# Nanobody mutations against a Shouchella LytR/AlgR family response regulator

The site on this transcription factor posed a mixed chemical problem: its strands placed exposed hydrophobic side chains beside acidic ones. A binder had to cover the former while compensating the latter for any water it displaced.

Target sequence: MKIHVSKNRLFVIKRNQMVVISLNELLYIERIGSRSLIQTCTRMVEVNLSLKQISETLPNNFVRSHKSFIINKERIIEINTLNTNTVECVFEGDKSALLTKNNVDILFS

Starting nanobody: DVQLQASGGGSVQAGGSLRLSCVASQNVESFRLLGWYRQVPGSQRERVALILGDDIDYAGSVEGRFTISRDNAKNSIYLQMNNLKPEDSAVYYCRAYLGTNYWGQGTQVTVSS

Modelled complex:
Amino acid sequence: MKIHVSKNRLFVIKRNQMVVISLNELLYIERIGSRSLIQTCTRMVEVNLSLKQISETLPNNFVRSHKSFIINKERIIEINTLNTNTVECVFEGDKSALLTKNNVDILFS
Amino acid sequence: DVQLQASGGGSVQAGGSLRLSCVASQNVESFRLLGWYRQVPGSQRERVALILGDDIDYAGSVEGRFTISRDNAKNSIYLQMNNLKPEDSAVYYCRAYLGTNYWGQGTQVTVSS
Repeated sequence: MKIHVSKNRLFVIKRNQMVVISLNELLYIERIGSRSLIQTCTRMVEVNLSLKQISETLPNNFVRSHKSFIINKERIIEINTLNTNTVECVFEGDKSALLTKNNVDILFS
Repeated sequence: DVQLQASGGGSVQAGGSLRLSCVASQNVESFRLLGWYRQVPGSQRERVALILGDDIDYAGSVEGRFTISRDNAKNSIYLQMNNLKPEDSAVYYCRAYLGTNYWGQGTQVTVSS
């Protein structure tokens, strides 16, 4: 499985198909076990690539917010405290991703 | 997909106790976040207590009075609420998160002075 970014789109290239995801609609990517789940406004696309591999292909508005998350900082609606070390980034559709407080300055760059 | 059923609300006088329960349709140990939130009409839903991985955290206004716990065998999370105050009156919602948020339907807690 390979990924490619061109003209504001993420292409997920599998053996027998290509999945096309608009980067504008990509909210965050969550690592769960051996899988990475790409969350958009309307769908979830599973890939078997690491967050590091995916992050290397994405534009700079996509940031590694947490060991288990990459977020689109341009789509954050609000940020809420969860505990002393972690905040929640809220996206449309009642979707959330985590941000380690050590990384909060990334949101302002 | 995952359903959460909240219960245990009711009316109590100040200083009293209640125990809220939330039963999930699947194992609660698999979720990244489990929590209780509350909402009064006209306000945003606020965090009360949560389990995030191995860490437990409470809102300052309830710390020392409320205890969140889980029972993996019963697919349940609980909120033990002691020394209740009128300002604790709200609808309480349980939350489970892994990839997607799942919310219980809410249970009303009313504390009279």

All structures and binding effects described here were computed, not measured. Residues are numbered sequentially along each chain, without an antibody scheme. Each mutant was built from and compared with the reference, the best design up to that point.

## 1. Thr100→Ser

Thr100→Ser, in the binder's CDR3, was predicted to strengthen binding and became the reference. Both side chains only grazed target Gln39, so the contacts did not explain the benefit of removing a methyl group.

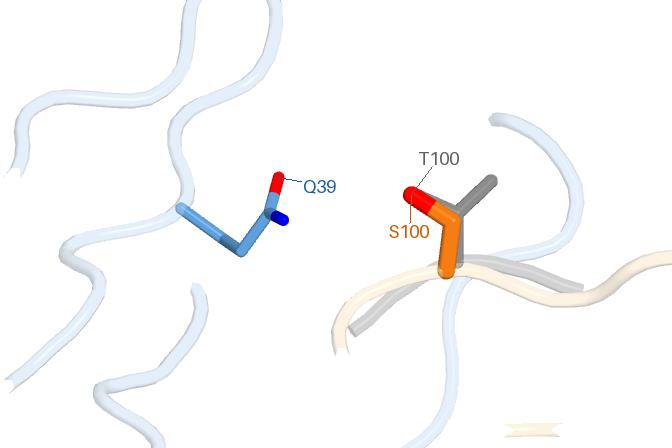
Thr100→Ser beside target Gln39, with the old side chain gray, the new one orange and target residues blue. Throughout, dashed lines are the polar contacts of just the one model drawn; the discussion ignores those that don't recur across predictions.

## 2. Leu50→Val, Leu52→Val, Tyr97→Phe

Predicted affinity was essentially unchanged by Leu50→Val and Leu52→Val in CDR2 with Tyr97→Phe in CDR3, and the reference stayed. Binder Val50 drew back from target Leu82, which Val52 now contacted. Binder Phe97 remained against target Phe69 and Ser96 but lost the tyrosine's hydrogen bonds to Glu30 and the Ser96 backbone. A new bond from binder Arg95 to Ser96 may have compensated.

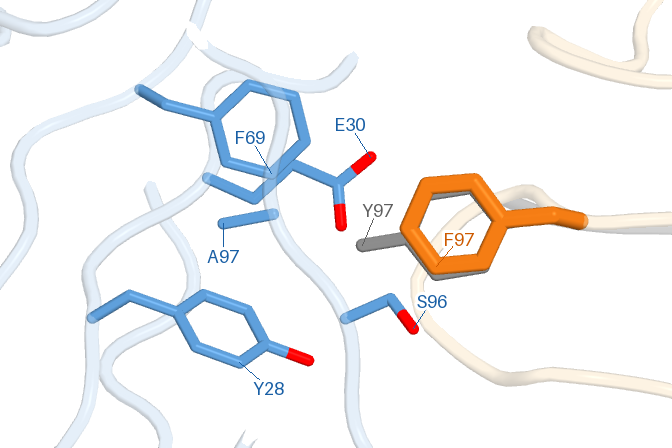
Tyr97→Phe with target Glu30, Phe69 and Ser96.

## 3. Leu52→Ser

Leu52→Ser in CDR2 was predicted to weaken binding greatly and was dropped. Leucine had rested against target Thr86, whereas serine only brushed target Asn83. The loss of nonpolar coverage probably outweighed a new contact between binder Asp57 and target Leu82.

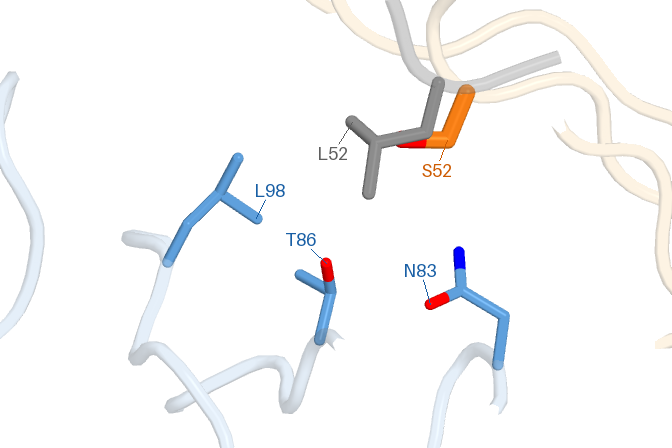
Leu52→Ser with target Asn83, Thr86 and Leu98.

## 4. Arg32→Ser, Tyr97→Thr, Gly99→Arg

With Arg32→Ser in CDR1 and Tyr97→Thr and Gly99→Arg in CDR3, predicted affinity was far lower, and the mutant could not be placed reliably. In the reference, binder Arg32 formed a salt bridge with target Glu30, to which binder Tyr97 and the Gly99 backbone also hydrogen-bonded. Changing these partners together plausibly dismantled the network around that carboxylate.

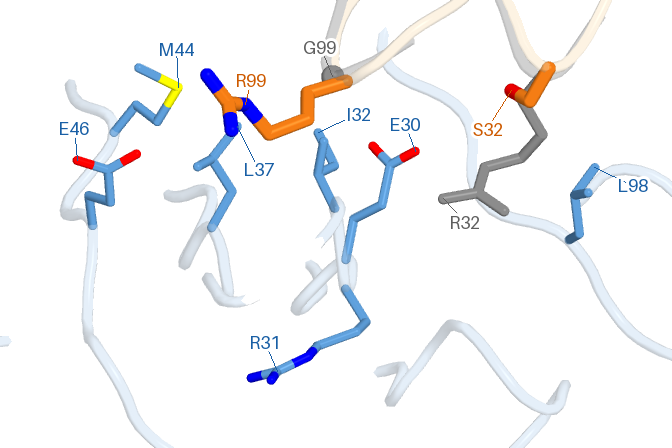
Arg32→Ser and Gly99→Arg laid onto the earlier design's pose, near target Glu30, Arg31 and Ile32.

## 5. Leu50→Ile, Asp57→Ser

The CDR2 pair Leu50→Ile and Asp57→Ser was predicted to strengthen binding, and both were carried forward. Binder Ile50 lay against target Leu82, as leucine had. Binder Ser57 kept the contact with target Asn83 and added a hydrogen bond to the Leu82 backbone, a plausible source of the gain, although this mutant alone could not separate the mutations.

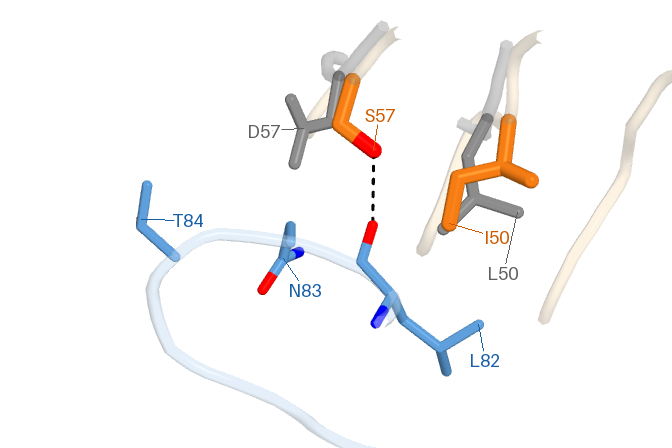
Asp57→Ser and Leu50→Ile with target Leu82, Asn83 and Thr84.

## 6. Ile50→Phe

Ile50→Phe in CDR2 gave much lower predicted affinity. Both residues contacted target Leu82, so no lost contact explained the drop. The rigid aromatic ring may have been too bulky for the space.

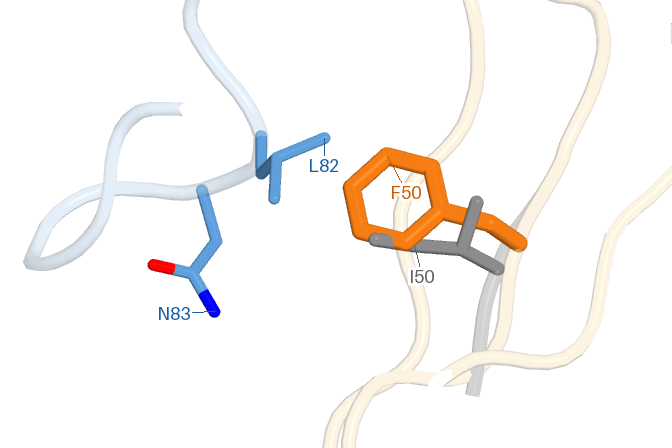
Ile50→Phe beside target Leu82 and Asn83.

## 7. Asn101→Asp

Asn101→Asp in CDR3 was predicted to weaken binding sharply. Asparagine had hydrogen-bonded to the backbone of target Asp94, while aspartate hardly reached that residue, and binder framework Trp103 lost its own bond to Asp94. Replacing an amide donor with a carboxylate probably introduced repulsion from the target's acid.

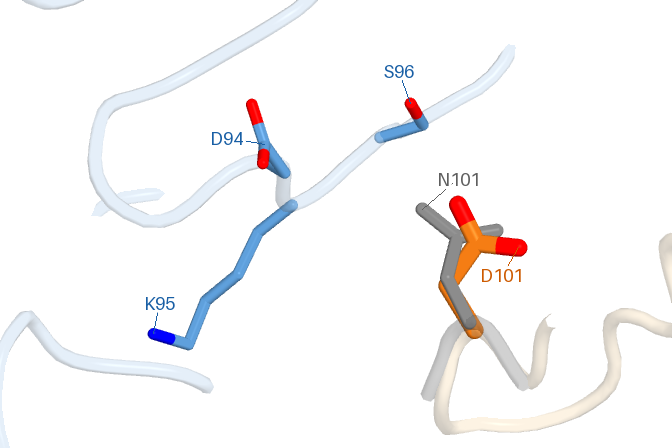
Asn101→Asp with target Asp94, Lys95 and Ser96.

## 8. Leu33→Phe, Tyr97→Ile

Combining Leu33→Phe in CDR1 with Tyr97→Ile in CDR3 made predicted affinity far lower and left the binding geometry uncertain. Binder Leu33 had leaned on target Leu82, where a ring might crowd, and isoleucine could not reproduce the tyrosine's hydrogen bond to target Glu30. Either change could have been responsible.

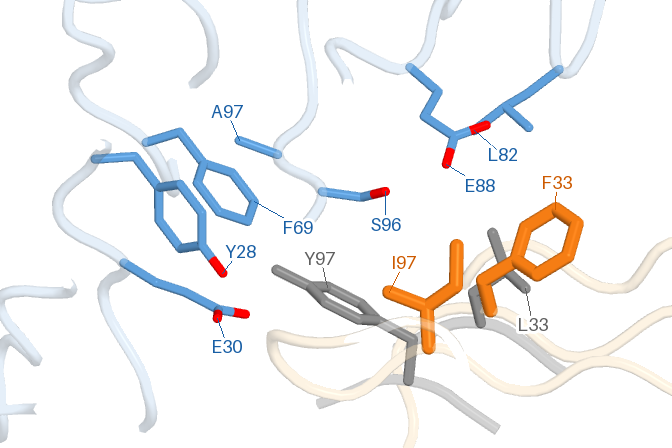
Tyr97→Ile and Leu33→Phe with target Glu30, Phe69 and Leu82.

## 9. Arg32→Gln, Ser100→Val

Arg32→Gln in CDR1 with Ser100→Val in CDR3 was predicted to weaken binding severely. Glutamine kept only the contact with target Leu98, giving up the Glu30 salt bridge and the hydrogen bonds to target Ser68 and the Arg31 backbone. Binder Tyr97 also let go of Glu30. Binder Val100, like serine, merely skimmed target Gln39, making the lost arginine the likelier cause.

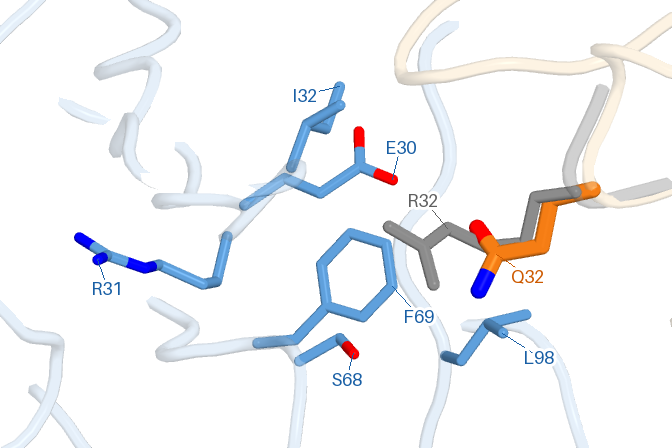
Arg32→Gln with target Glu30, Arg31, Ser68 and Leu98.

## 10. Leu33→Met, Gly99→Asp

Predicted affinity was much lower for Leu33→Met in CDR1 with Gly99→Asp in CDR3. Methionine preserved the contact with target Leu82, but aspartate lost glycine's backbone hydrogen bonds to target Glu30 and Gln39, and binder Arg32 shed part of its network. An acidic side chain near Glu30 may have pushed the loop away.

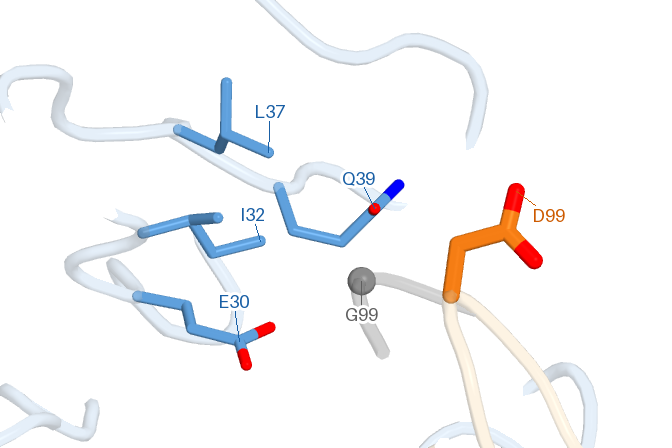
Gly99→Asp near target Glu30, Ile32 and Gln39.

## 11. Ile50→Leu, Leu98→Arg, Asn101→Thr

Ile50→Leu in CDR2, together with Leu98→Arg and Asn101→Thr in CDR3, was predicted to weaken binding greatly. Binder Leu98 had covered target Ile32; arginine abandoned that hydrophobic contact without forming a salt bridge to target Glu30. Binder Thr101 bonded to target Asp94 backbone to backbone, while binder Ser57 and Tyr97 lost hydrogen bonds. The disruption was too widespread to assign to one mutation.

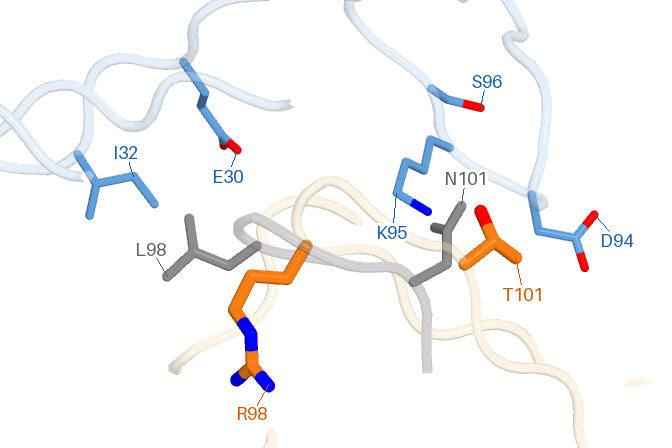
Asn101→Thr and Leu98→Arg with target Glu30, Ile32 and Asp94.

## 12. Arg95→Ala, Tyr97→Met, Asn101→Ser

The CDR3 mutant carrying Arg95→Ala, Tyr97→Met and Asn101→Ser had far lower predicted affinity, and no dependable complex emerged. The original residues had supplied, respectively, a salt bridge to target Glu88 and hydrogen bonds to target Glu30 and the Asp94 backbone. Replacing them together probably removed too much polar anchoring.

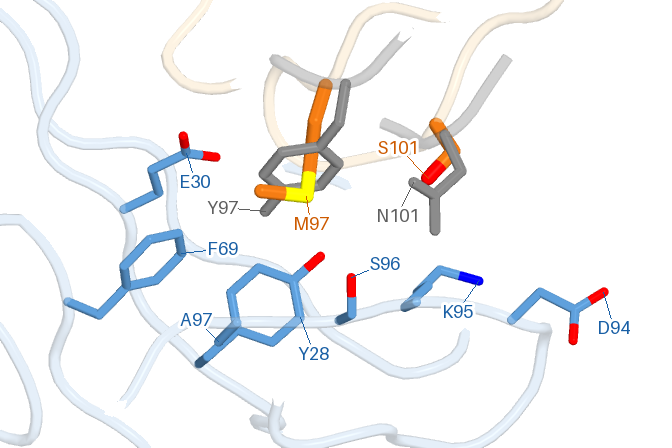
Tyr97→Met and Asn101→Ser with target Glu30, Phe69 and Asp94.

## 13. Ile50→Leu

On its own, Ile50→Leu left predicted affinity about the same, and the reference kept isoleucine. Either isomer sat against target Leu82. This pointed to Asp57→Ser as the useful change in mutant 5, and to the CDR3 mutations as the damaging part of mutant 11.

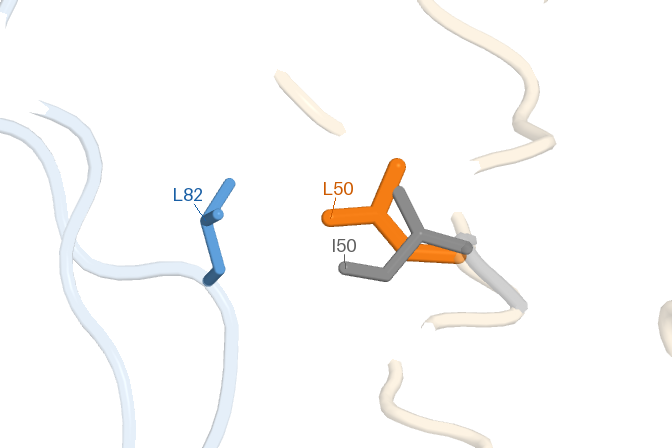
Ile50→Leu beside target Leu82.

## 14. Glu29→Ser, Tyr97→Arg, Ser100→Ile

Glu29→Ser in CDR1 with Tyr97→Arg and Ser100→Ile in CDR3 was predicted to strengthen binding, and this mutant became the reference. Binder Arg97 formed a salt bridge with target Glu30 while retaining the contact with Phe69 and the bond to the Ser96 backbone. Binder Ile100 settled against target Lys95, and binder Arg95 gained a bond to Ser96, although Gly99 lost its bond to target Gln39. Binder position 29 made no lasting contact in either form. Better charge matching and added nonpolar contact could both have helped, but neither was isolated.

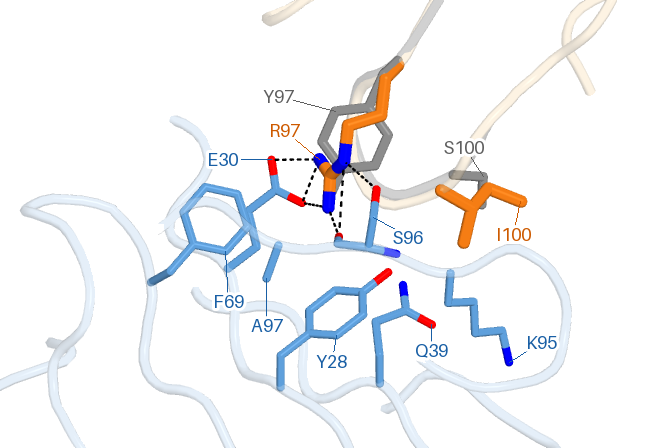
Tyr97→Arg and Ser100→Ile with target Glu30, Phe69, Lys95 and Ser96.

## 15. Arg32→Met, Ile50→Leu

Predicted affinity was far lower after Arg32→Met in CDR1 and Ile50→Leu in CDR2. Methionine still covered target Phe69 and Leu98 but offered nothing polar to target Glu30, Arg31 or Ser68. Since Ile50→Leu had been neutral earlier, the missing guanidinium group was the probable cause.

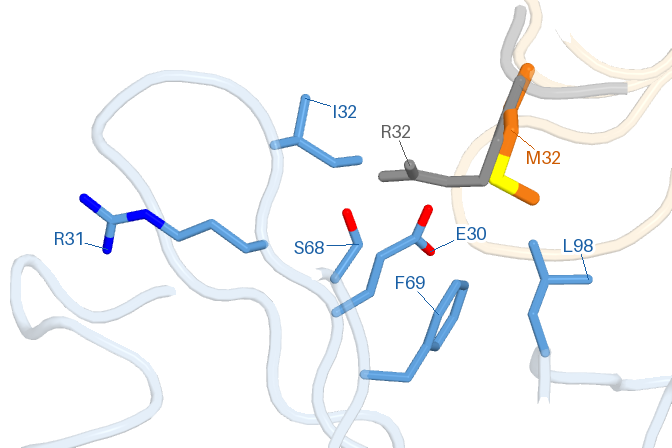
Arg32→Met with target Glu30, Ser68, Phe69 and Leu98.

## 16. Asn101→Thr

Asn101→Thr alone was predicted to weaken binding. Threonine still engaged target Asp94 through a bond between backbones, but binder Leu98 left target Ile32 and binder Gly99 lost its bond to target Glu30. The β-branched residue may have shifted the CDR3 loop.

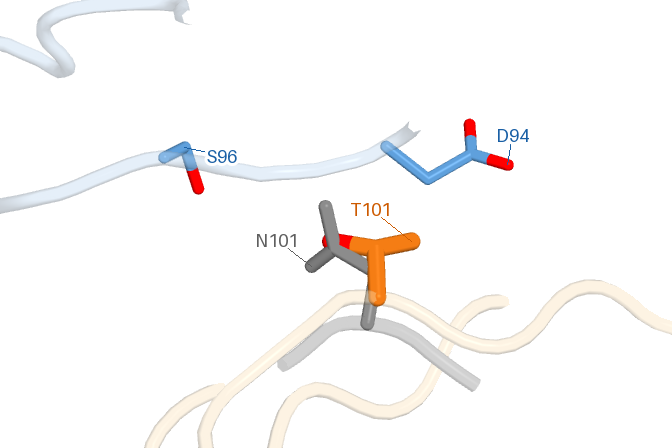
Asn101→Thr beside target Asp94 and Ser96.

## 17. Ile50→Val

Ile50→Val in CDR2 made no appreciable difference to predicted affinity and was not adopted. The shorter side chain no longer held contact with target Leu82, and binder Ile100 left target Lys95. A new hydrogen bond from binder framework Arg47 to the backbone of target Thr81 possibly offset these losses.

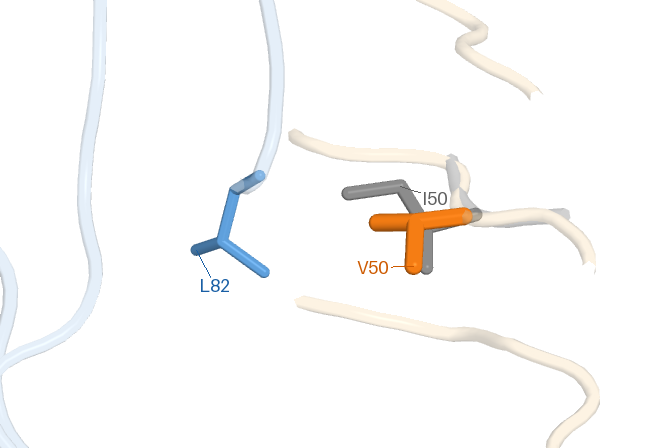
Ile50→Val beside target Leu82.

## 18. Leu33→Glu, Ser57→Asp, Leu98→Val

Leu33→Glu, Ser57→Asp and Leu98→Val, one in each CDR, were together predicted to weaken binding greatly. The mutant's position on the target was unresolved. Judging from the reference, it brought charge toward hydrophobic target Leu82, removed the serine bonded to that residue's backbone and shortened the side chain covering target Ile32.

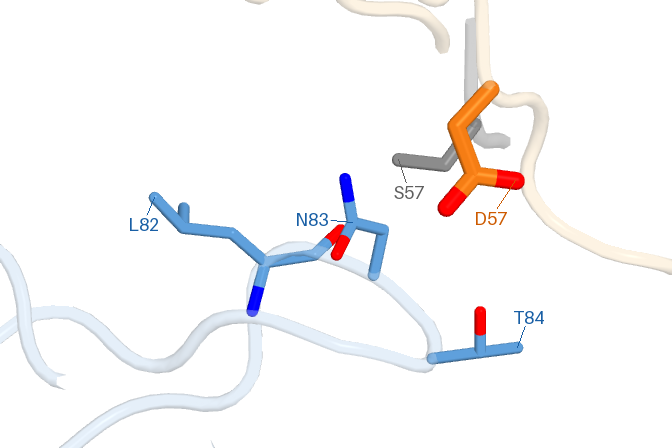
Ser57→Asp with target Leu82, Asn83 and Thr84.

## The final design and what the predictions favored

Mutant 14 was the best design, with far higher predicted affinity than the starting nanobody. Its net changes were Glu29→Ser, Leu50→Ile, Asp57→Ser, Tyr97→Arg and Thr100→Ile, and its interface was modelled with confidence.

Final sequence: DVQLQASGGGSVQAGGSLRLSCVASQNVSSFRLLGWYRQVPGSQRERVAIILGDDISYAGSVEGRFTISRDNAKNSIYLQMNNLKPEDSAVYYCRARLGINYWGQGTQVTVSS

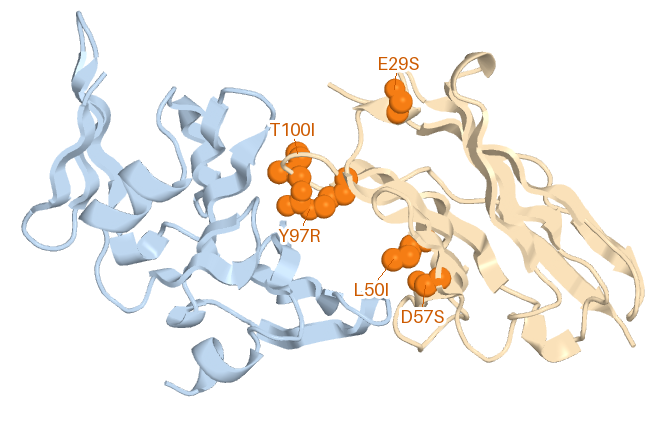
The final complex, with the target pale blue, the binder pale orange and side chains that differ from the start as orange spheres.

The predictions favored arginines facing the target's glutamates: binder Arg32 and Arg97 paired with target Glu30 while also covering Phe69, and binder Arg95 paired with target Glu88. Tyrosine also served at binder position 97, as did phenylalanine in one combination. Binder Gly99 supplied backbone hydrogen bonds beside Glu30, and Asn101 and Trp103 held target Asp94.

Around target Leu82 and Thr86, the favored binder residues were aliphatic ones at 33, 50 and 52, with a small, neutral hydrogen-bonding serine at 57. Position 50 accepted isoleucine, leucine or valine. Binder Leu98 and Ile100 added nonpolar contact with target Ile32 and Lys95.

Single mutations argued against phenylalanine at binder position 50, serine at 52, and aspartate or threonine at 101. With less certainty, since they came in combinations, the predictions also disfavored replacing binder Arg32, Leu33, Arg95, Leu98 or Gly99, or placing threonine, isoleucine or methionine at 97.